The target is a SMODS-associating 2TM beta-strand rich effector domain-containing protein from Spirochaetia, possibly just one domain of it.

Target sequence: MIRHSTFIKHDGIAYGINHFFHILCALFSLFLIWGLSENLSDGVPLGTMPHIPVLLLLSLAGSVYRDTWYFNTQSNTITSVYGFAWICKRETFSFSDVEQLEITHFVRGSSDKEAKPTRRRLKAMLVFSLKLKDDQIRSIEIMPEKTSGGRTESAMQAIGAVTGLPLYMDRPRDLDLNVSYKDL

Starting binder, a 67-residue minibinder: SEERERERREKLEILWDLRESNERILEYIERILREAAGEGSIMVDFLVFHFDLPLDIIFHVVARILF

This is the structural model for those sequences.
């Protein structure tokens, strides 16, 4: 559902939340405000509809949710900003501290113990990360592989083209995900 | 570094369990709504999407807190 998009800037490239997500959250908030207003004007007590205020709160939070990675090629820095509206955590890295941008896949162990198959069953998670030279890893984006649909790989390639940072993918060949993950 | 790799794997397993729980909740909600409104109703798709949104926000927030 939440998806990041690349945004070309004059001084680099940003990887942040798609504007459609914020617009969608804002529209849901307006719809819920309208519905709540109609119920209150008809005399319906708020206590009989607790799900509306809860969903409204979550939609409003989503409309101001921030999760952005700025890759500035003029200052050679990477800035991560995440949080809600004015309450945000900011972290900055130098390009010189970065070993590589990487995409890896995480697969949980055997699923033979699972008794209830479902159409929505998670097969793998795609993990887009920033690997630092001091062996620290910061996660840029984590999502089900099916949801990515190749867009995350394309975004990393675009970021690499603009920044010149090294890139790594653990499944360019489908040979051995566990071996690649171990080597990390 | 082995400790860091073990911690990373544990965090990814937490996210895996959270995602699986979200999908089970949505599947349950969808089943209930289709029983009430019918298989092809656009209303069912709209309502499921409305519940999917907060669950997806929760997943992304937990992912950023853990990492």
């Amino acid at each position: 559902m939440i998806r990041h998009s690349t945004f070309i800037k004059h001084d680099g490239i940003a990887y942040g939340i798609n504007h459609f997500f914020h617009i969608l959250c804002a529209l849901f908030s307006l719809f819920l405000i309208w519905g709540l207003s109609e119920n209150l004007s008809d005399g319906v007590p708020l206590g009989t509809m607790p799900h509306i205020p809860v969903l409204l709160l979550l939609s409003l939070a989503g409309s101001v949710y921030r999760d952005t990675w700025y890759f500035n090629t003029q200052s050679n820095t990477i800035t991560s900003v995440y949080g809600f509206a004015w309450i945000c955590k900011r972290e900055t890295f130098s390009f010189s501290d970065v070993e590589q941008l990487e995409i890896t896949h995480f697969v949980r162990g055997s699923s033979d113990k699972e008794a209830k198959p479902t159409r929505r069953r998670l097969k793998a998670m795609l993990v887009f990360s920033l690997k630092l030279k001091d062996d620290q890893i910061r996660s840029i984006e984590i999502m089900p592989e099916k949801t990515s649909g190749g867009r995350t790989e394309s975004a990393m390639q675009a970021i690499g083209a603009v920044t010149g940072l090294p890139l790594y993918m653990d499944r360019p060949r489908d040979l051995d995900l566990n071996v690649s993950y171990k080597d990390l | 570094s082995e400790e860091r790799e073990r911690e990373r794997r544990e965090k990814l397993e937490i996210l895996w369990d959270l995602r699986e729980s979200n999908e089970r909740i949505l599947e349950y909600i969808e089943r209930i709504l289709r029983e009430a409104a019918g298989e092809g109703s656009i209303m069912v798709d709209f309502l499921v999407f409305h519940f999917d949104l907060p669950l997806d926000i929760i997943f992304h927030v937990v992912a950023r807190i853990l990492f």

Structures and binding changes alike were computed here, and no measurement has confirmed any of them.

The first candidate made one change to the starting design, F46I in the binder's second helix. Predicted binding was about the same, so the starting design stayed the running best. Phe46 had rested against the target's Phe28, and Ile46 kept no steady contact. The smaller side chain probably falls short of Phe28, but that contact seems to have been worth little.

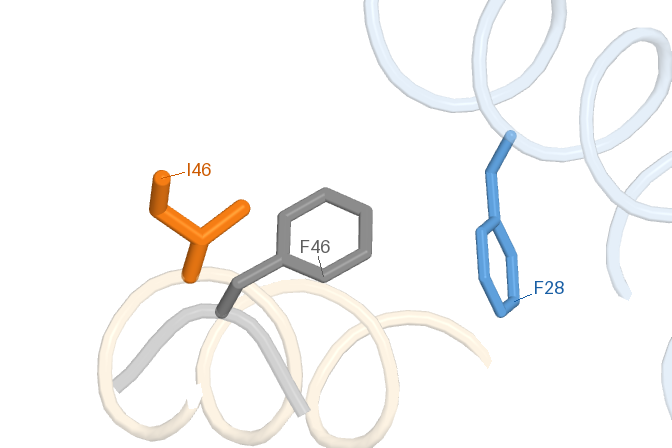
F46I on the binder, with the old side chain in gray, the new one in orange and the target's Phe28 in blue. Dashes in these pictures mark polar contacts in a single prediction; the discussion ignores those that don't recur across predictions.

Next came E13N and L15A in helix 1 together with P54V in helix 2. Predicted binding was essentially unchanged, and the starting design remained the running best. Asn13 and Ala15 had only marginal contact where Glu13 had met the target's Phe106 and Leu15 had met Met125 and Ile142. Val54 still sat against Leu58, as Pro54 had. Elsewhere, His50 gained a hydrogen bond to Ser59. Gains like that may have offset the trimmed side chains, though the three changes can't be separated.

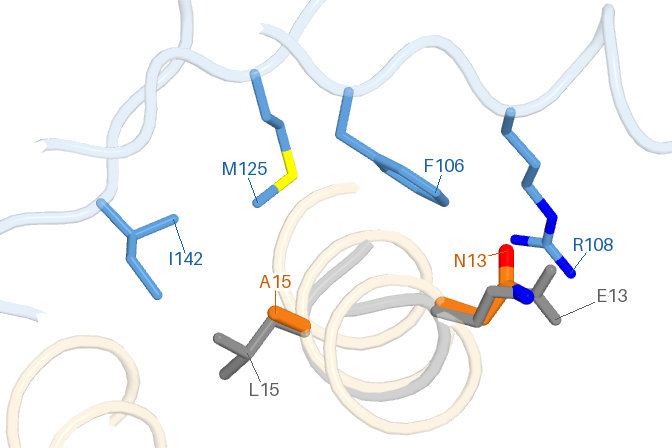
E13N and L15A on the binder, with the target's Phe106, Arg108, Met125 and Ile142.

The third candidate combined E20P in helix 1 with D56Y and F59Q in helix 2. Predicted binding was much weaker, and the starting design was kept. Before the changes, Glu20 touched the target's Leu122, Asp56 hydrogen-bonded to the backbone of Met1 and Ile2, and Phe59 lay against Ile142. Afterwards the model could not settle on a way for the binder to dock, so there are no new contacts to compare. Proline tends to disrupt helices, which makes E20P a suspect, but nothing here isolates it from the other two.

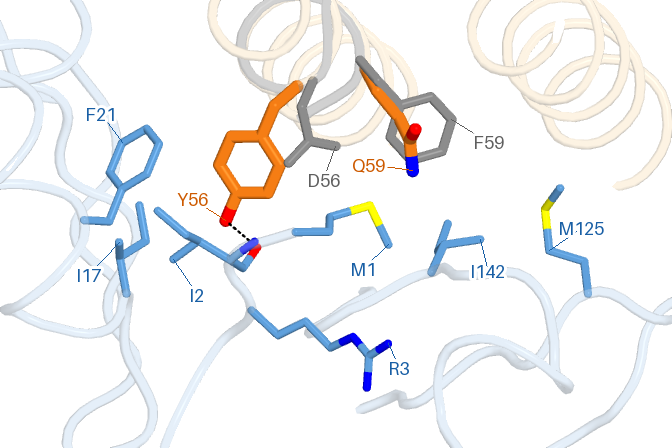
D56Y and F59Q on the binder, with the target's Met1, Ile2, Arg3, Ile17, Phe21, Met125 and Ile142.

R9I, in helix 1, was tried alone. It left predicted binding about where it was, and the running best was still the starting design. Arg9 had packed on the target's Phe106, and Ile9 only grazed it. Losing a long, charged side chain cost little, perhaps because Arg9 had no charged partner on the target to give up.

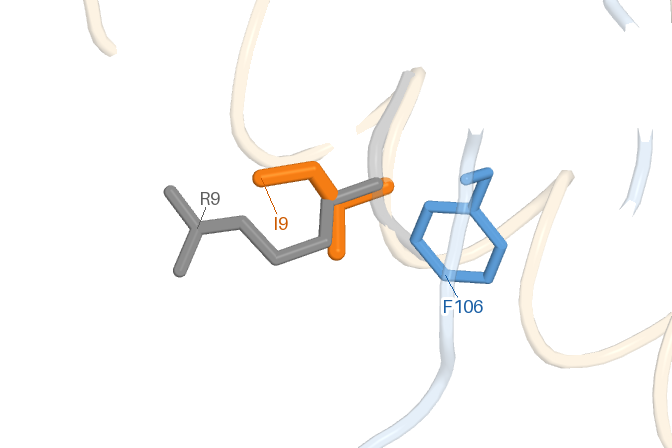
R9I on the binder, with the target's Phe106.

Another triple followed: E5Y in helix 1, with F59S and V61I in helix 2. Its predicted binding was weaker, so the starting design stayed in place. Position 5 had no steady contact before or after. Ile61 kept Val61's contact with the target's Tyr65 and added Phe84, while Ser59 lost the contact with Ile142 that Phe59 had made. A small polar serine is a poor substitute for an aromatic ring beside isoleucine, which may explain part of the loss, but the changes were not tested apart.

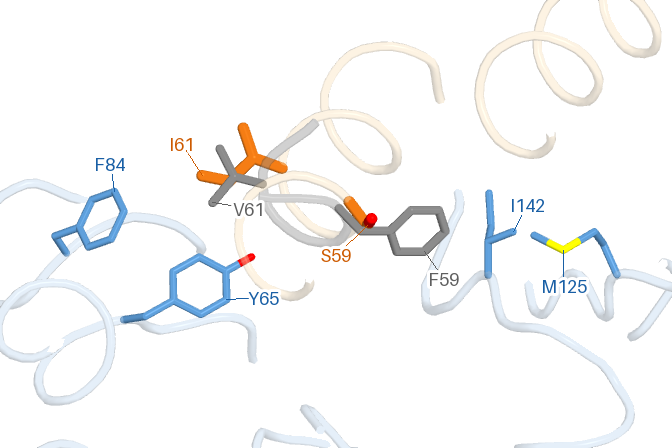
V61I and F59S on the binder, with the target's Tyr65, Phe84, Met125 and Ile142.

F67Q changed the last residue of the binder, in the loop after helix 2. Predicted binding was stronger, and this design became the running best. Phe67 had packed on the target's Ser139 and Ile142. Gln67 sat against Arg138 and Ser139 instead, and its side chain hydrogen-bonded to the backbone of Ser139. The likely reason is polarity: an amide can hydrogen-bond at this polar spot, and a phenyl ring cannot.

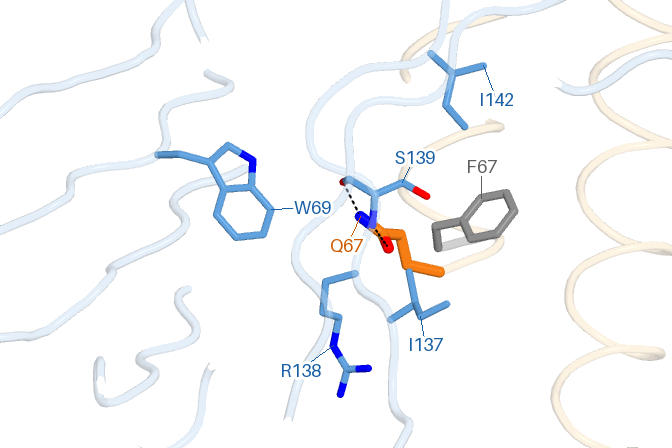
F67Q on the binder, with the target's Trp69, Ile137, Arg138, Ser139 and Ile142.

On top of F67Q, the next candidate made a single change in helix 2, F49Y. Predicted binding held level, so the F67Q design was kept. Phe49 had touched the target's Met1 and Leu24, and Tyr49 kept only Leu24. Both residues are aromatic and similar in size, which probably explains why so little changed.

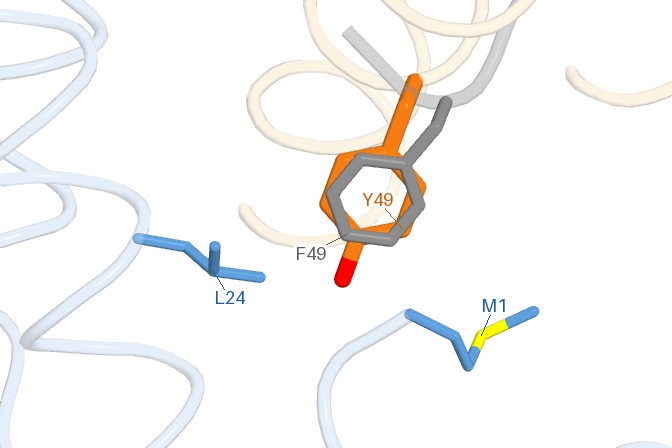
F49Y on the binder, with the target's Met1 and Leu24.

R9I then returned, this time alongside F59W and R64E in helix 2. Predicted binding was much weaker, and the F67Q design remained the running best. Ile9 packed on the target's Phe106, and Trp59 still reached Ile142. Arg64, however, had formed a salt bridge with Asp67 and a hydrogen bond to Ser80, and Glu64 kept only the contact with Tyr82. The whole binder also shifted on the target. Placing a negative charge near Asp67 is a plausible cause of trouble, though F59W was never tested without it.

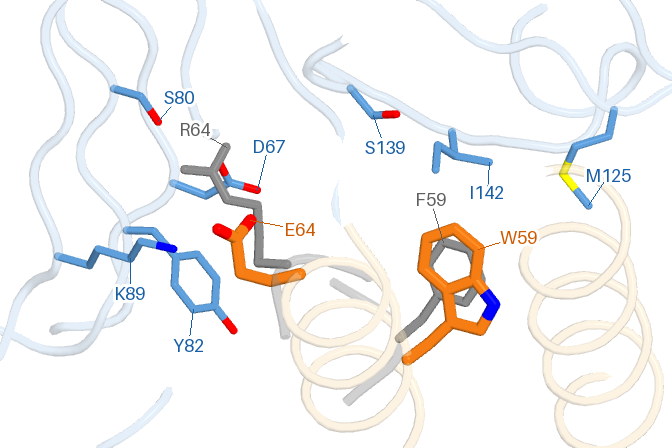
R64E and F59W on the binder, with the target's Asp67, Ser80, Tyr82, Lys89, Met125, Ser139 and Ile142.

The following candidate carried L15F in helix 1, plus F49M and R64H in helix 2. It came out with weaker predicted binding, so the running best did not change. Phe15 gained firmer contact with the target's Met125 and Ile142, and Met49 traded Met1 for Phe28 while keeping Leu24. His64 hydrogen-bonded to Tyr65 and Asp67 but lost Arg64's salt bridge with Asp67 and its hydrogen bond to Ser80. Phe59 also lost its contact with Ile142. The weaker hold on Asp67 may have mattered, but the three changes came as a set.

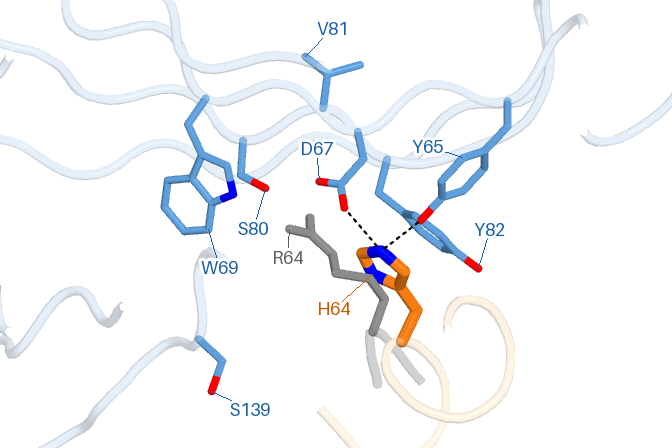
R64H on the binder, with the target's Tyr65, Asp67, Trp69, Ser80, Val81, Tyr82 and Ser139.

L26I, in helix 1, was a single change again. Predicted binding was about the same, and the F67Q design was retained. Leu26 had touched the target's Arg120, and Ile26 had no steady contact. The neighbouring Glu23 and Glu30 also lost their salt bridges with Arg120. On contacts alone a loss might have been expected, so they don't explain this result.

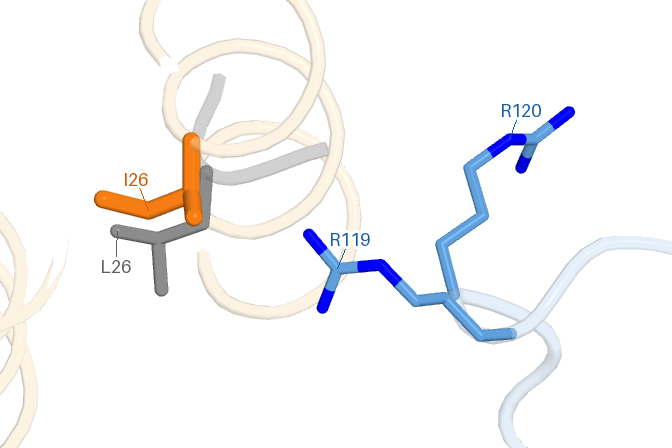
L26I on the binder, with the target's Arg119 and Arg120.

Three nearby changes in helix 2 came next: I57L, H60N and V61I. Together they gave stronger predicted binding, and this design took over as the running best. Ile57 had packed on the target's Phe21 and Gly62, while Leu57 met Ala61, Gly62 and Tyr65. Asn60 kept His60's contacts with Ile2 and Tyr65, and Ile61 kept Val61's contact with Phe84. The gain may come from a better hydrophobic fit, but no candidate shows which change supplied it. V61I had appeared earlier in a weaker triple, so it is no guarantee by itself.

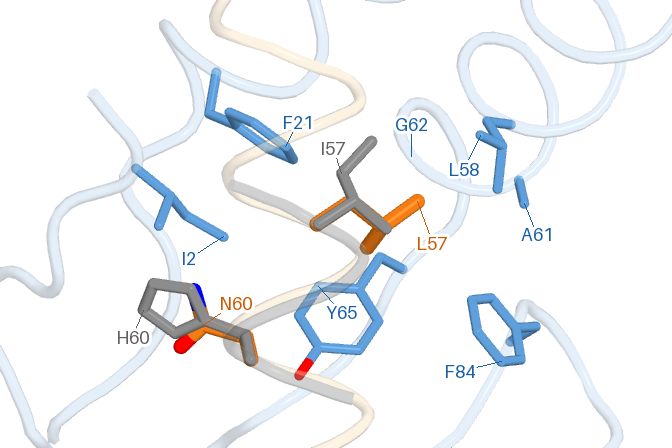
I57L and H60N on the binder, with the target's Ile2, Phe21, Leu58, Ala61, Gly62, Tyr65 and Phe84.

The next candidate joined E23Q in helix 1 to R64M at the end of helix 2 and Q67D in the final loop. Predicted binding was weaker, so the running best stood. Gln23 lost Glu23's salt bridge with the target's Arg120. Met64 kept Tyr82 but lost the salt bridge with Asp67 and the hydrogen bond to Ser80. Asp67 on the binder still hydrogen-bonded to Ser139 but no longer packed on Arg138. Two salt bridges disappeared at once, a reasonable though unproven explanation.

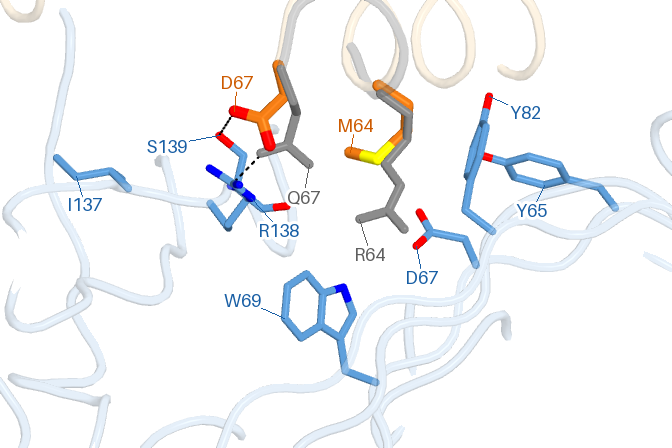
R64M and Q67D on the binder, with the target's Tyr65, Asp67, Trp69, Tyr82, Ile137, Arg138 and Ser139.

P54L was a lone change in helix 2. Predicted binding was stronger, and the design with Leu54 became the running best. Pro54 had packed on the target's Phe28, Leu55 and Leu58. Leu54 kept Phe28 and Leu58 and swapped Leu55 for Ser59, while the binder's Met43 and Phe46 newly reached Phe31. Leucine's larger, flexible hydrophobic side chain probably suits this greasy patch.

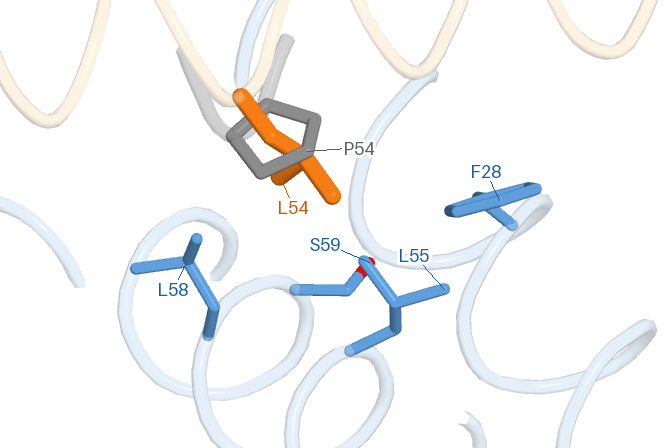
P54L on the binder, with the target's Phe28, Leu55, Leu58 and Ser59.

R19K, in helix 1, left predicted binding about the same, and the Leu54 design was kept. Lys19 touched the target's Leu122 and Pro144 just as Arg19 had. Both side chains are long and positively charged, so a near tie makes sense.

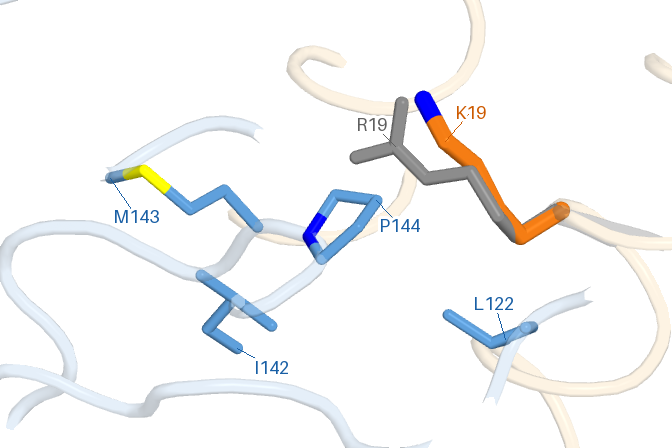
R19K on the binder, with the target's Leu122, Ile142, Met143 and Pro144.

R19K was then combined with I58M and F59K, both in helix 2. Predicted binding was weaker, and the running best stayed put. Lys19 kept Pro144 but not Leu122, and Met58 still packed on Leu58. Lys59 replaced Phe59's packing on the target's Ile142 with a hydrogen bond to that residue's backbone. Since R19K alone had been neutral, suspicion falls on the other two, perhaps on putting a charge where an aromatic ring had met isoleucine.

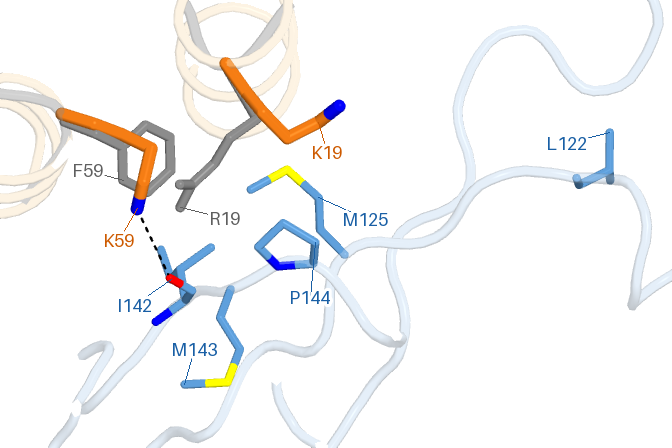
R19K and F59K on the binder, with the target's Leu122, Met125, Ile142, Met143 and Pro144.

The overall best is therefore the starting design plus P54L, I57L, H60N, V61I and F67Q, with much stronger predicted binding than the start.

Final binder: SEERERERREKLEILWDLRESNERILEYIERILREAAGEGSIMVDFLVFHFDLLLDLIFNIVARILQ

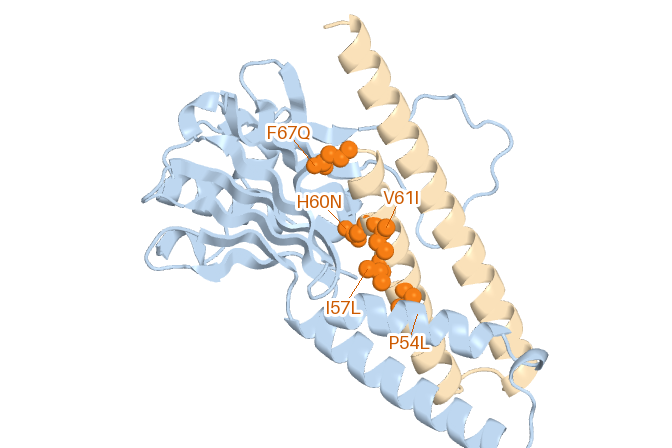
The whole final complex, with the target in pale blue, the binder in pale orange and the side chains that differ from the start shown as orange spheres.

What do the predictions favor against this target? Along helix 2, they favor hydrophobic side chains facing its greasy helices. Leucine at 54 is the clearest case, packing on Phe28 and Leu58. Leu57 and Ile61 belong to a helpful trio, though their separate shares are unknown. Phe49 and Phe46 each tolerated a modest swap, at least in the designs where those were tried.

At 59, keep the phenylalanine near Ile142: every candidate that replaced it was predicted weaker, but always with other changes alongside. The same caution applies to Arg64, which pairs with Asp67 and Ser80. Glutamate, histidine and methionine there all came in weaker combinations, and an acid facing Asp67 looks especially unwise.

At 67, a neutral, polar glutamine is favored over phenylalanine, next to Arg138 and Ser139. In helix 1, Trp16 makes the broadest contact, running from Phe106 to Met125, and was never varied. Acidic residues such as Asp17, Glu23 and Glu30 suit the target's arginines at 108, 119 and 120. Positions 9, 19 and 26 accepted single conservative or hydrophobic swaps with little predicted effect. Finally, be wary of proline in the middle of helix 1, although its one trial included two other changes.